Nanobody designs against the Bacillota ATP synthase epsilon chain

A glutamate stood out on the target, the ATP synthase epsilon chain from Bacillota: a charged residue on a strand, beside a patch of methionine, tyrosine, isoleucine and leucine. Every structure and binding effect described here was computed, not measured.

Target sequence: MPEKPQTKRIWLEVVTPSKLELRKEVEYVVVPTIDGIIGILPGHIRLMTPLATGVLRYKIDNQDYYMAVSEGYLEVTPHKVIVLAEAADLPEEIDVQQALAEKRKAEAEMYKPFSQNMEIALSRAISKLEVARKTGQKIE

Starting nanobody: EVQLVESGGGVVQPGGSLRLSCVASRITFSENAMAWYRQTPGNQRDWLATISPYGLTLYADSVKGRFTVSRDNAKNTVYLQMNSLRPEDTALYYCRDLTDDYWGQGTLVTVSS

This is the structural model for those sequences.
Amino acid sequence: MPEKPQTKRIWLEVVTPSKLELRKEVEYVVVPTIDGIIGILPGHIRLMTPLATGVLRYKIDNQDYYMAVSEGYLEVTPHKVIVLAEAADLPEEIDVQQALAEKRKAEAEMYKPFSQNMEIALSRAISKLEVARKTGQKIE
Amino acid sequence: EVQLVESGGGVVQPGGSLRLSCVASRITFSENAMAWYRQTPGNQRDWLATISPYGLTLYADSVKGRFTVSRDNAKNTVYLQMNSLRPEDTALYYCRDLTDDYWGQGTLVTVSS
């Protein structure tokens, strides 16, 4: 079956207050938003929507990559995806023991009146741990 | 060469307002995310606000509702409107190009009676 895949690419930029975390040409990106998880292919129409805390996935050369993202906005044009996030963590930036401690702290606060800060903190920790698991890091 | 030049700093009474400007010397300004930070002596720079190329904004909790970031891409300028200023807002204020990682030299804001 002689089909030669034509791989179109779109720029993915992930920006936090501290730095540009990622700038890569990717085959697609899957982004958590407040309205659900959406997939963005090259040539996507313009879209601007709030980001949800979760796991961002992108593909390069038929290989999946992952990073944790937290709170922000997604900006899409036909040629570029900008993720403007309050926090973002590549797999190599995740300290699994620290993420486990953050998760335990957020869970311990669940007996108090709920606050949005505790729910966000738990989601951030879970997202970091999921990225670590998907990229082969050992979680204890 | 890229230069970011902040201006608009000065001395203001508590409760007052100032508008900071940051002018960029590159024609690619309109494609870049820009941010404001501030620094007090002996401390690391604190992030305040970020603005995307298309005008989406993020704010630190400490300044939400008091500070507004905006941009004019035709003038290669980003602004920080600071209202209801407090003595703890006294700092050196920096503009940063987050996309290409350039910093300005800063403009001093002093809030005192």
């Amino acid at each position: 079956m002689p089909e030669k895949p034509q791989t179109k690419r779109i720029w993915l930029e992930v920006v936090t207050p501290s730095k540009l975390e990622l700038r890569k040409e990717v085959e697609y990106v899957v982004v958590p938003t407040i309205d659900g998880i959406i997939g963005i292919l090259p040539g996507h129409i313009r879209l601007m929507t709030p980001l949800a805390t979760g796991v961002l996935r992108y593909k390069i050369d038929n290989q999946d990559y992952y990073m944790a993202v937290s709170e922000g906005y997604l900006e899409v044009t036909p040629h570029k995806v900008i993720v403007l996030a309050e926090a973002a963590d590549l797999p190599e930036e995740i300290d699994v023991q620290q993420a486990l401690a953050e998760k335990r702290k957020a869970e311990a606060e669940m007996y108090k009146p709920f606050s949005q800060n505790m729910e966000i903190a738990l989601s951030r920790a879970i997202s970091k741990l999921e990225v670590a698991r998907k990229t082969g890091q050992k979680i204890e | 060469e890229v230069q970011l030049v902040e201006s608009g700093g000065g001395v203001v009474q508590p409760g007052g307002s100032l508008r900071l400007s940051c002018v960029a010397s590159r024609i690619t300004f309109s494609e870049n995310a820009m941010a404001w930070y501030r620094q007090t002596p002996g401390n690391q720079r604190d992030w305040l606000a970020t603005i995307s190329p298309y005008g989406l904004t993020l704010y630190a909790d400490s300044v939400k509702g008091r500070f507004t970031v905006s941009r004019d891409n035709a003038k290669n300028t980003v602004y920080l409107q600071m209202n209801s200023l407090r003595p703890e807002d006294t700092a050196l204020y920096y503009c940063r190009d987050l996309t290409d990682d350039y910093w300005g030299q800063g403009t001093l804001v002093t809030v005192s009676s």

Numbering is sequential along each chain and follows no antibody scheme. A script chose the mutations, all in the binder, and applied each set to the baseline, the best design so far.

At the start, the binder's CDR2 loop lay across that patch, with its Ser52 hydrogen-bonded to the glutamate, target Glu75. Framework residues Tyr37 and Trp47 met target Pro17, while CDR3 reached target Val15, Ser18 and Arg23.

Design 1 combined Thr50→Asp, Tyr54→Ala, Leu56→Tyr and Leu58→Ile, all in CDR2. On this prediction, they would make binding far weaker. The original residues had covered a stretch including target Met48, Tyr73 and Leu84, and the variant could not be placed reliably. Putting a carboxylate against target Leu84 may have been costly, but no mutation was isolated.

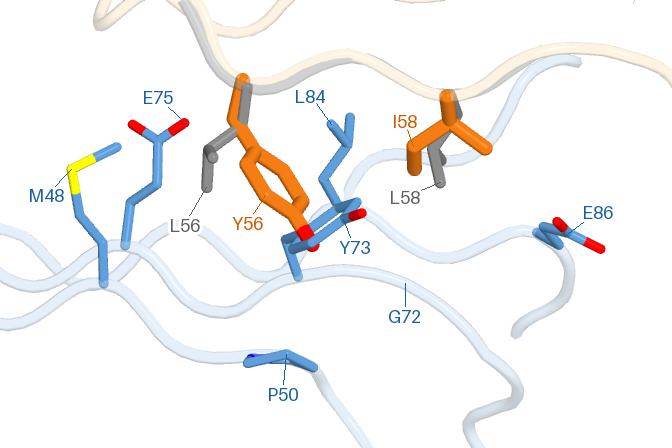
Leu58→Ile and Leu56→Tyr overlaid on the earlier pose, with old side chains gray, new ones orange, and target residues including Tyr73 and Leu84 blue. Here and below, any dashes link polar atoms that lie close in one sampled model; the description keeps to bonds found in a majority of the models.

Design 2 carried Ser52→Asn, Tyr54→Trp and Leu56→Val in CDR2, plus Arg96→Lys in CDR3. The changes hurt predicted binding severely. Ser52 had hydrogen-bonded to target Glu75, and Arg96 to the backbone of target Ser18. No dependable complex emerged, perhaps because such bonds need the right reach as well as the right polarity.

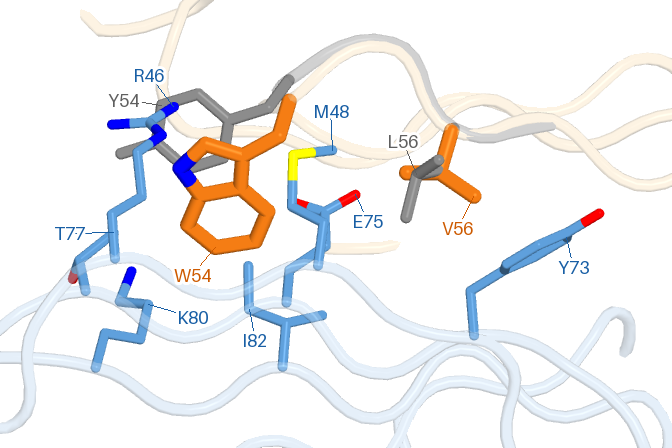
Tyr54→Trp and Leu56→Val overlaid on the earlier pose, near target Arg46, Met48 and Glu75.

Design 3 was Thr57→Ala, in CDR2. Binding was expected to increase greatly relative to the baseline. Threonine had only grazed target Tyr73, and alanine grazed target Tyr73 and Leu84, while binder Leu98 gained packing against target Lys19. The smaller residue may have let the binder settle differently, though these contacts hardly explained so large a gain. This became the baseline.

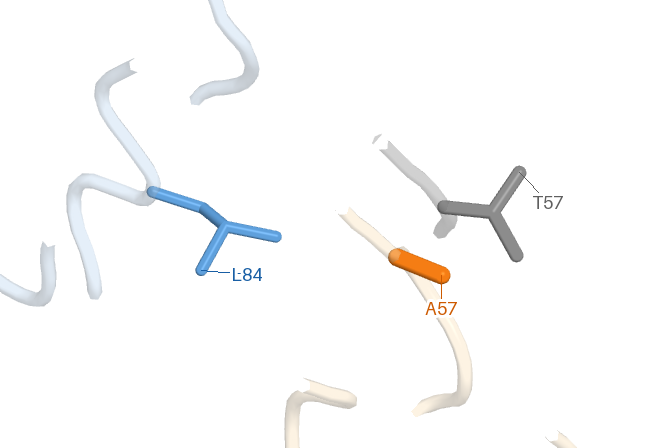
Thr57→Ala beside target Leu84.

Design 4 brought Ser52→Thr, Tyr54→Trp, Leu58→Tyr and Arg96→Lys. Placed in the baseline, they seemed highly unfavorable to modelled binding. Ser52 and Tyr54 had engaged target Glu75, Leu58 target Leu84, and Arg96 target Ser18. The variant's position was uncertain, so crowding by the larger CDR2 residues remained a guess.

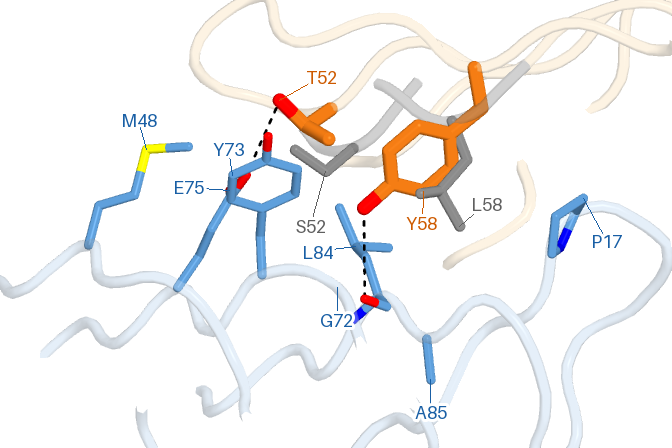
Leu58→Tyr and Ser52→Thr with target Tyr73, Glu75 and Leu84.

Design 5, Leu58→Lys, had a strongly unfavorable predicted effect on binding. Leucine had rested against target Leu84, Ala85 and Glu86, and with lysine no convincing arrangement was found. The nearby glutamate apparently could not compensate for bringing a charge onto a partly nonpolar surface.

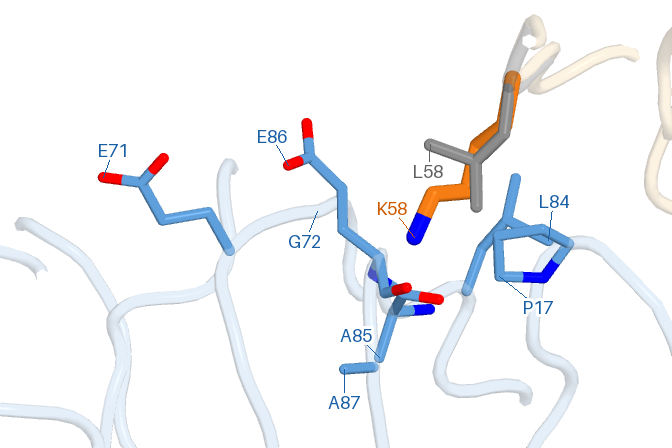
Leu58→Lys overlaid on the earlier pose, near target Leu84, Ala85 and Glu86.

Design 6, Leu58→Glu, was predicted to bind far more weakly than the baseline. The same leucine contacts were at stake, and again the complex was unresolved. Repulsion from target Glu86 was possible, but the failure of both charges suggested that losing hydrophobic packing mattered more.

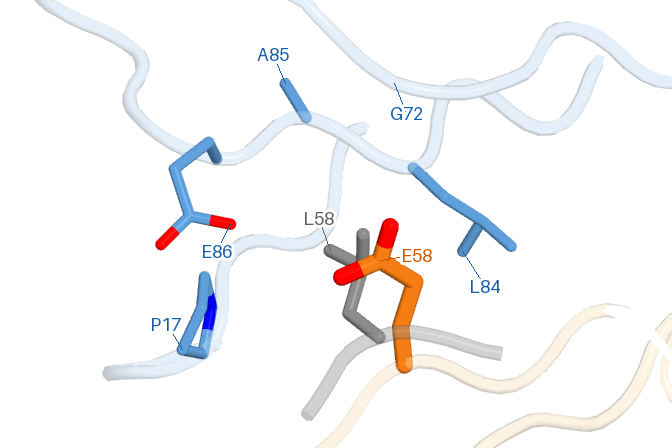
Leu58→Glu with target Pro17, Leu84 and Glu86.

Design 7 combined Thr50→Ser, Leu56→Ala, Leu58→Glu and Leu98→Phe. By the calculation, these would weaken binding greatly. Thr50 and Leu58 had met target Leu84, Leu56 target Tyr73 and Glu75, and Leu98 target Lys19. No new contacts could be trusted. Since Leu58→Glu had been damaging alone, the result said little about the others.

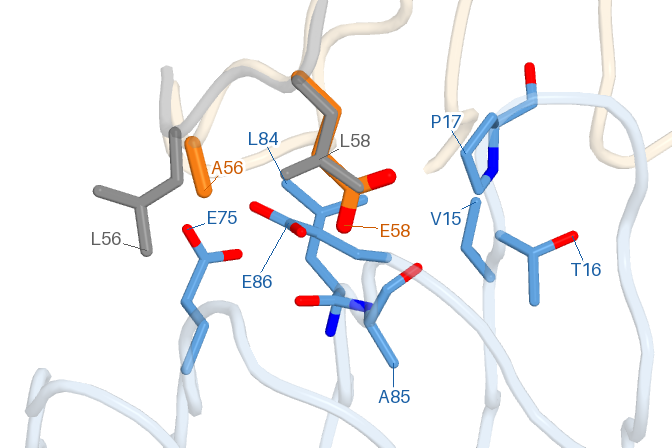
Leu58→Glu and Leu56→Ala overlaid on the earlier pose, near target Glu75, Leu84 and Glu86.

Design 8 was Ser52→Met. The change hurt computed binding badly. Serine had hydrogen-bonded to target Glu75, and the variant had no reliable placement. Methionine lacks the hydroxyl and is much longer, so it probably both removed the bond and crowded the site.

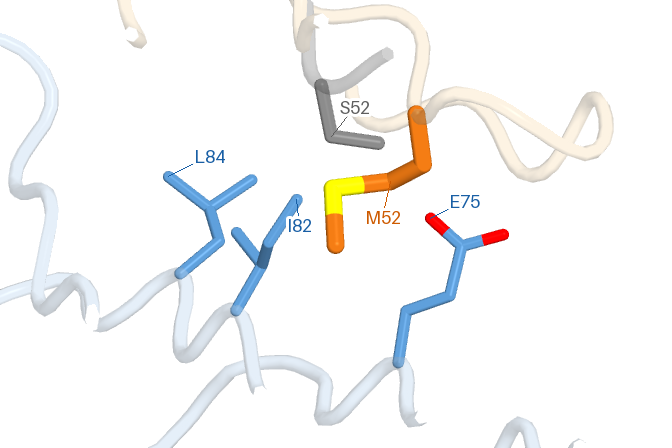
Ser52→Met with target Glu75, Ile82 and Leu84.

Design 9 carried Ala33→Ile in CDR1, Ser52→Gly and Tyr54→Asn in CDR2, and Thr99→Pro in CDR3. Binding was expected to decrease relative to the baseline. Ile33 added target Ile82 and Leu84 to alanine's contact with target Val15, and Pro99 pressed on target Leu20, which threonine had only brushed. Asn54 hydrogen-bonded to target Arg46 but gave up tyrosine's packing on target Glu75 and Thr77. Gly52 lost serine's bond to that glutamate. These losses may have outweighed the added packing.

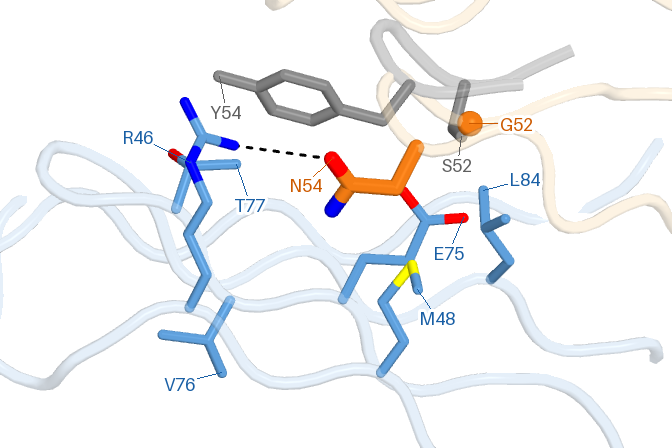
Tyr54→Asn and Ser52→Gly with target Arg46, Met48 and Glu75.

Design 10 placed Leu58→Met in the baseline, where it seemed unfavorable to predicted binding. Methionine kept target Leu84 and Ala85 but exchanged target Glu86 for Pro17. It cost less than either charged residue, consistent with a nonpolar site, although its flexible chain presumably fitted less well than branched leucine.

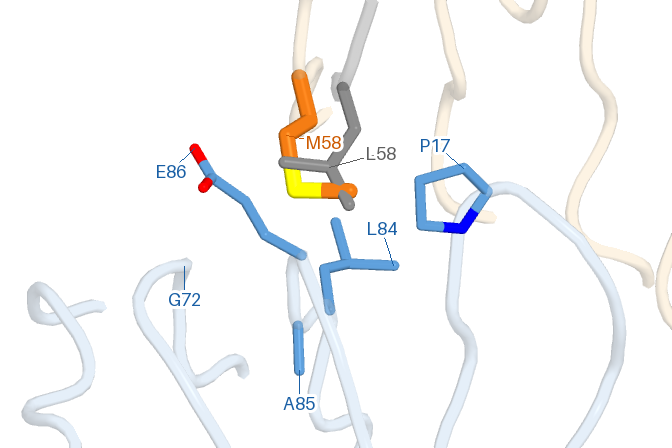
Leu58→Met with target Pro17, Leu84 and Ala85.

Design 11, Tyr54→His, had a favorable computed effect on binding. Histidine gave up packing on target Arg46 and Thr77 but stayed against target Met48 and Glu75. It kept the backbone hydrogen bond with that glutamate and added another hydrogen bond to it. A compact ring with a nitrogen donor plausibly suited the carboxylate. His54 joined Ala57 in the baseline.

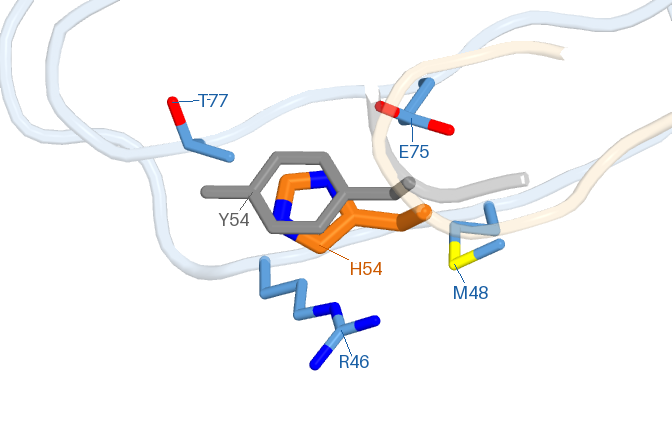
Tyr54→His with target Arg46, Met48, Glu75 and Thr77.

Design 12, the reversion Ala57→Thr, was predicted to bind more weakly than the baseline. Both residues merely skimmed the target, but neighboring Leu58 lost its packing on target Gly72. This agreed with design 3 and suggested an indirect effect on how the loop sat.

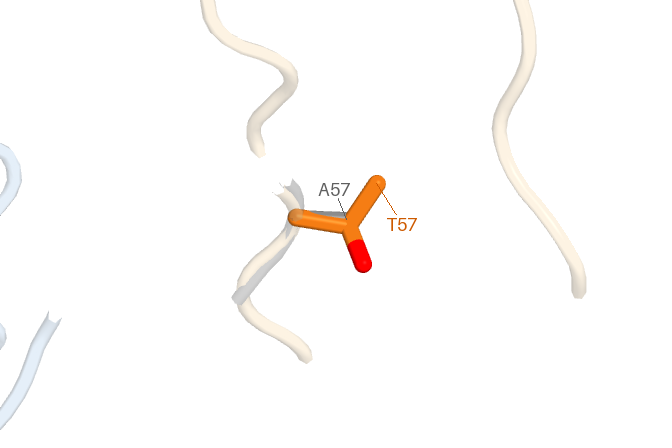
Ala57→Thr, with no target residue near enough to be drawn.

Design 13 combined Glu31→Thr in CDR1 with Thr50→Gly, Leu56→Ala and Arg96→Tyr. On this prediction, binding would be much weaker. Glu31 had made a backbone hydrogen bond with target Lys80, and Arg96 had held target Ser18. Shrinking positions 50 and 56 probably also thinned the packing on target Leu84 and Tyr73, but no credible complex was available to show it.

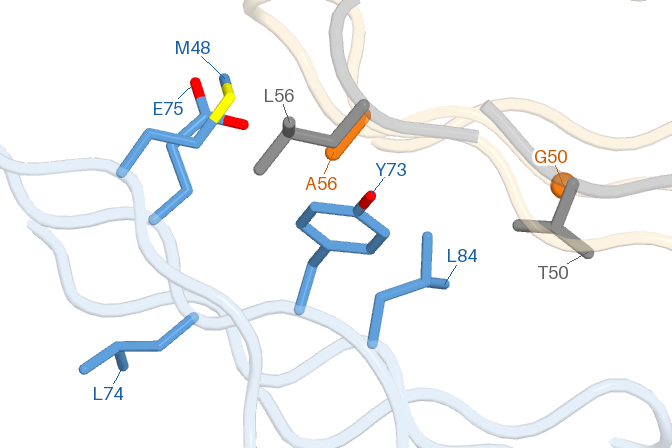
Leu56→Ala and Thr50→Gly with target Met48, Tyr73 and Leu84.

Design 14 brought Ser52→Arg, Pro53→His, His54→Asp and Arg96→Tyr. The changes sharply reduced modelled binding. They replaced both hydrogen-bond partners of target Glu75, the proline lying on target Ile82, and the arginine at target Ser18. The new geometry was undetermined, though aspartate beside the glutamate would be expected to repel it.

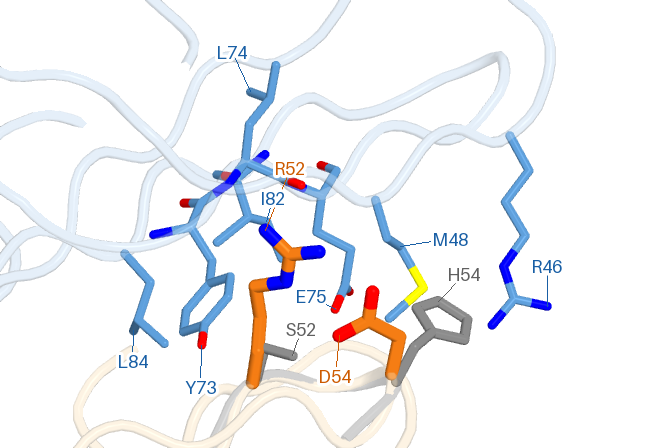
Ser52→Arg and His54→Asp overlaid on the earlier pose, near target Arg46, Glu75 and Ile82.

Design 15 was Arg96→Ser alone. Binding was expected to fall far below the baseline. Arginine had bonded to the backbone of target Ser18, whereas serine made no lasting contact. Binder Ala33 and Leu98 also lost their packing on target Val15, as did Leu58 on target Gly72. The long arginine therefore appeared to steady the wider interface.

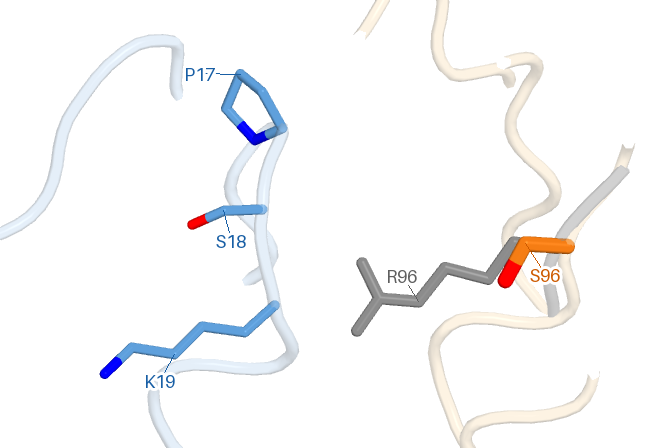
Arg96→Ser with target Pro17, Ser18 and Lys19.

Design 16 carried Ala33→Pro, His54→Arg, Leu56→Ile and Ala57→Thr. Together they seemed very unfavorable to predicted binding. Arg54 lost histidine's extra bond to target Glu75 and put a positive charge near target Arg46, a likely penalty. Pro33 loosened the contact with target Val15, Ile56 traded target Glu75 for Leu84, and position 57 stayed peripheral. Elsewhere, binder Thr99 gained a hydrogen bond to target Glu13, while Leu98 came off target Lys19.

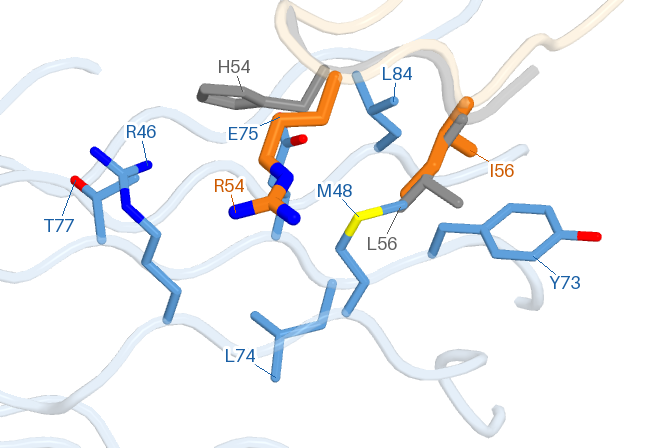
His54→Arg and Leu56→Ile with target Arg46, Met48 and Glu75.

Design 17, with Ala33→Val, Thr50→Ser, Ala57→Thr and Leu98→Ile, had a favorable predicted effect on binding. Val33 kept target Val15 and also reached target Ile82, while Ile98 preserved leucine's contacts with target Val15 and Lys19. Ser50 eased away from target Leu84, Thr57 made only glancing contact, and binder Leu58 lost target Gly72. Fuller hydrophobic packing at position 33 may have offset a reversion that was harmful alone, but no variant separated these effects. All four mutations entered the baseline.

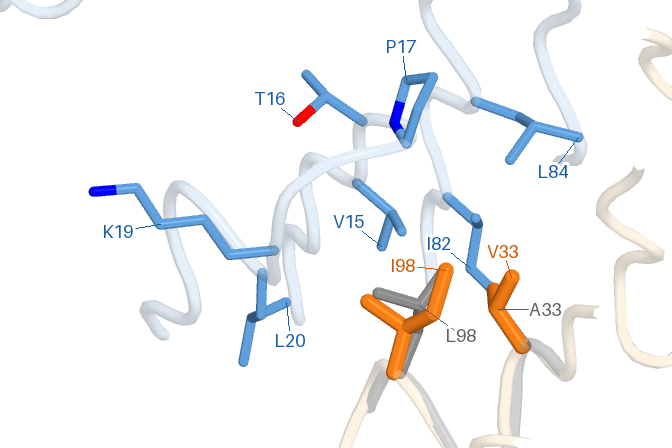
Leu98→Ile and Ala33→Val with target Val15, Lys19 and Ile82.

Design 18, Leu58→Tyr, was expected to show weaker binding than the baseline. Tyrosine kept target Tyr73 and Glu86 but lost target Leu84 and Ala85. Binder His54 and Leu56 both left target Met48, although Val33 gained target Leu84 and Leu56 gained target Leu74 and Leu84. The bulky ring seemed to have shifted CDR2.

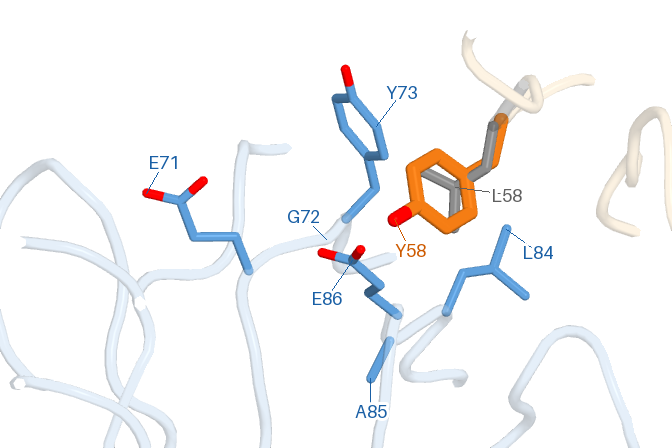
Leu58→Tyr with target Tyr73, Leu84 and Glu86.

Design 17 was the best overall, with a confidently modelled interface and far better predicted binding than the start. It differed by Ala33→Val, Thr50→Ser, Tyr54→His and Leu98→Ile, position 57 having returned to threonine.

Final nanobody: EVQLVESGGGVVQPGGSLRLSCVASRITFSENVMAWYRQTPGNQRDWLASISPHGLTLYADSVKGRFTVSRDNAKNTVYLQMNSLRPEDTALYYCRDITDDYWGQGTLVTVSS

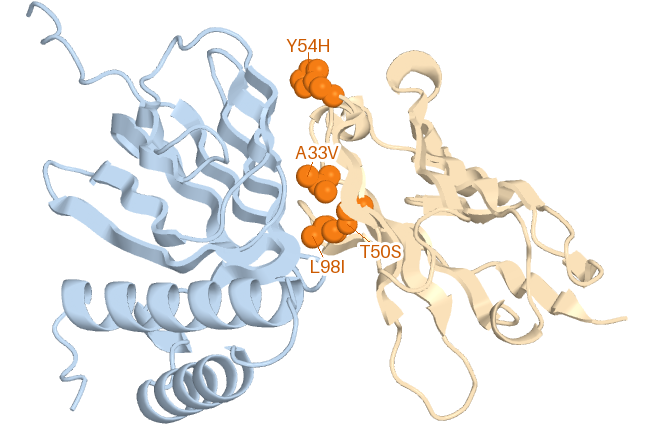
The whole final complex, with the target pale blue, the binder pale orange, and side chains that differ from the start as orange spheres.

The predictions favored a binder that met target Glu75 with compact hydrogen-bond donors, serine at 52 and histidine at 54. They favored leucine at 58 against target Leu84 and Ala85, and arginine at 96 to reach the backbone of target Ser18. Moderate nonpolar residues at 33, 53, 56 and 98 covered target Val15, Ile82, Met48 and Tyr73, though these positions were only changed in groups. Alanine was preferred at 57 whenever compared alone, but was not tried in the final combination. Binder Tyr37 and Trp47 at target Pro17, and the salt bridge from Asp100 to target Arg23, remained untested.

The predictions disfavored charge, an aromatic ring or methionine at 58, methionine at 52, and shortening 96 to serine. Less certainly, because the evidence came from combined mutations, they also argued against either charge at 54, which lay near both an arginine and a glutamate of the target.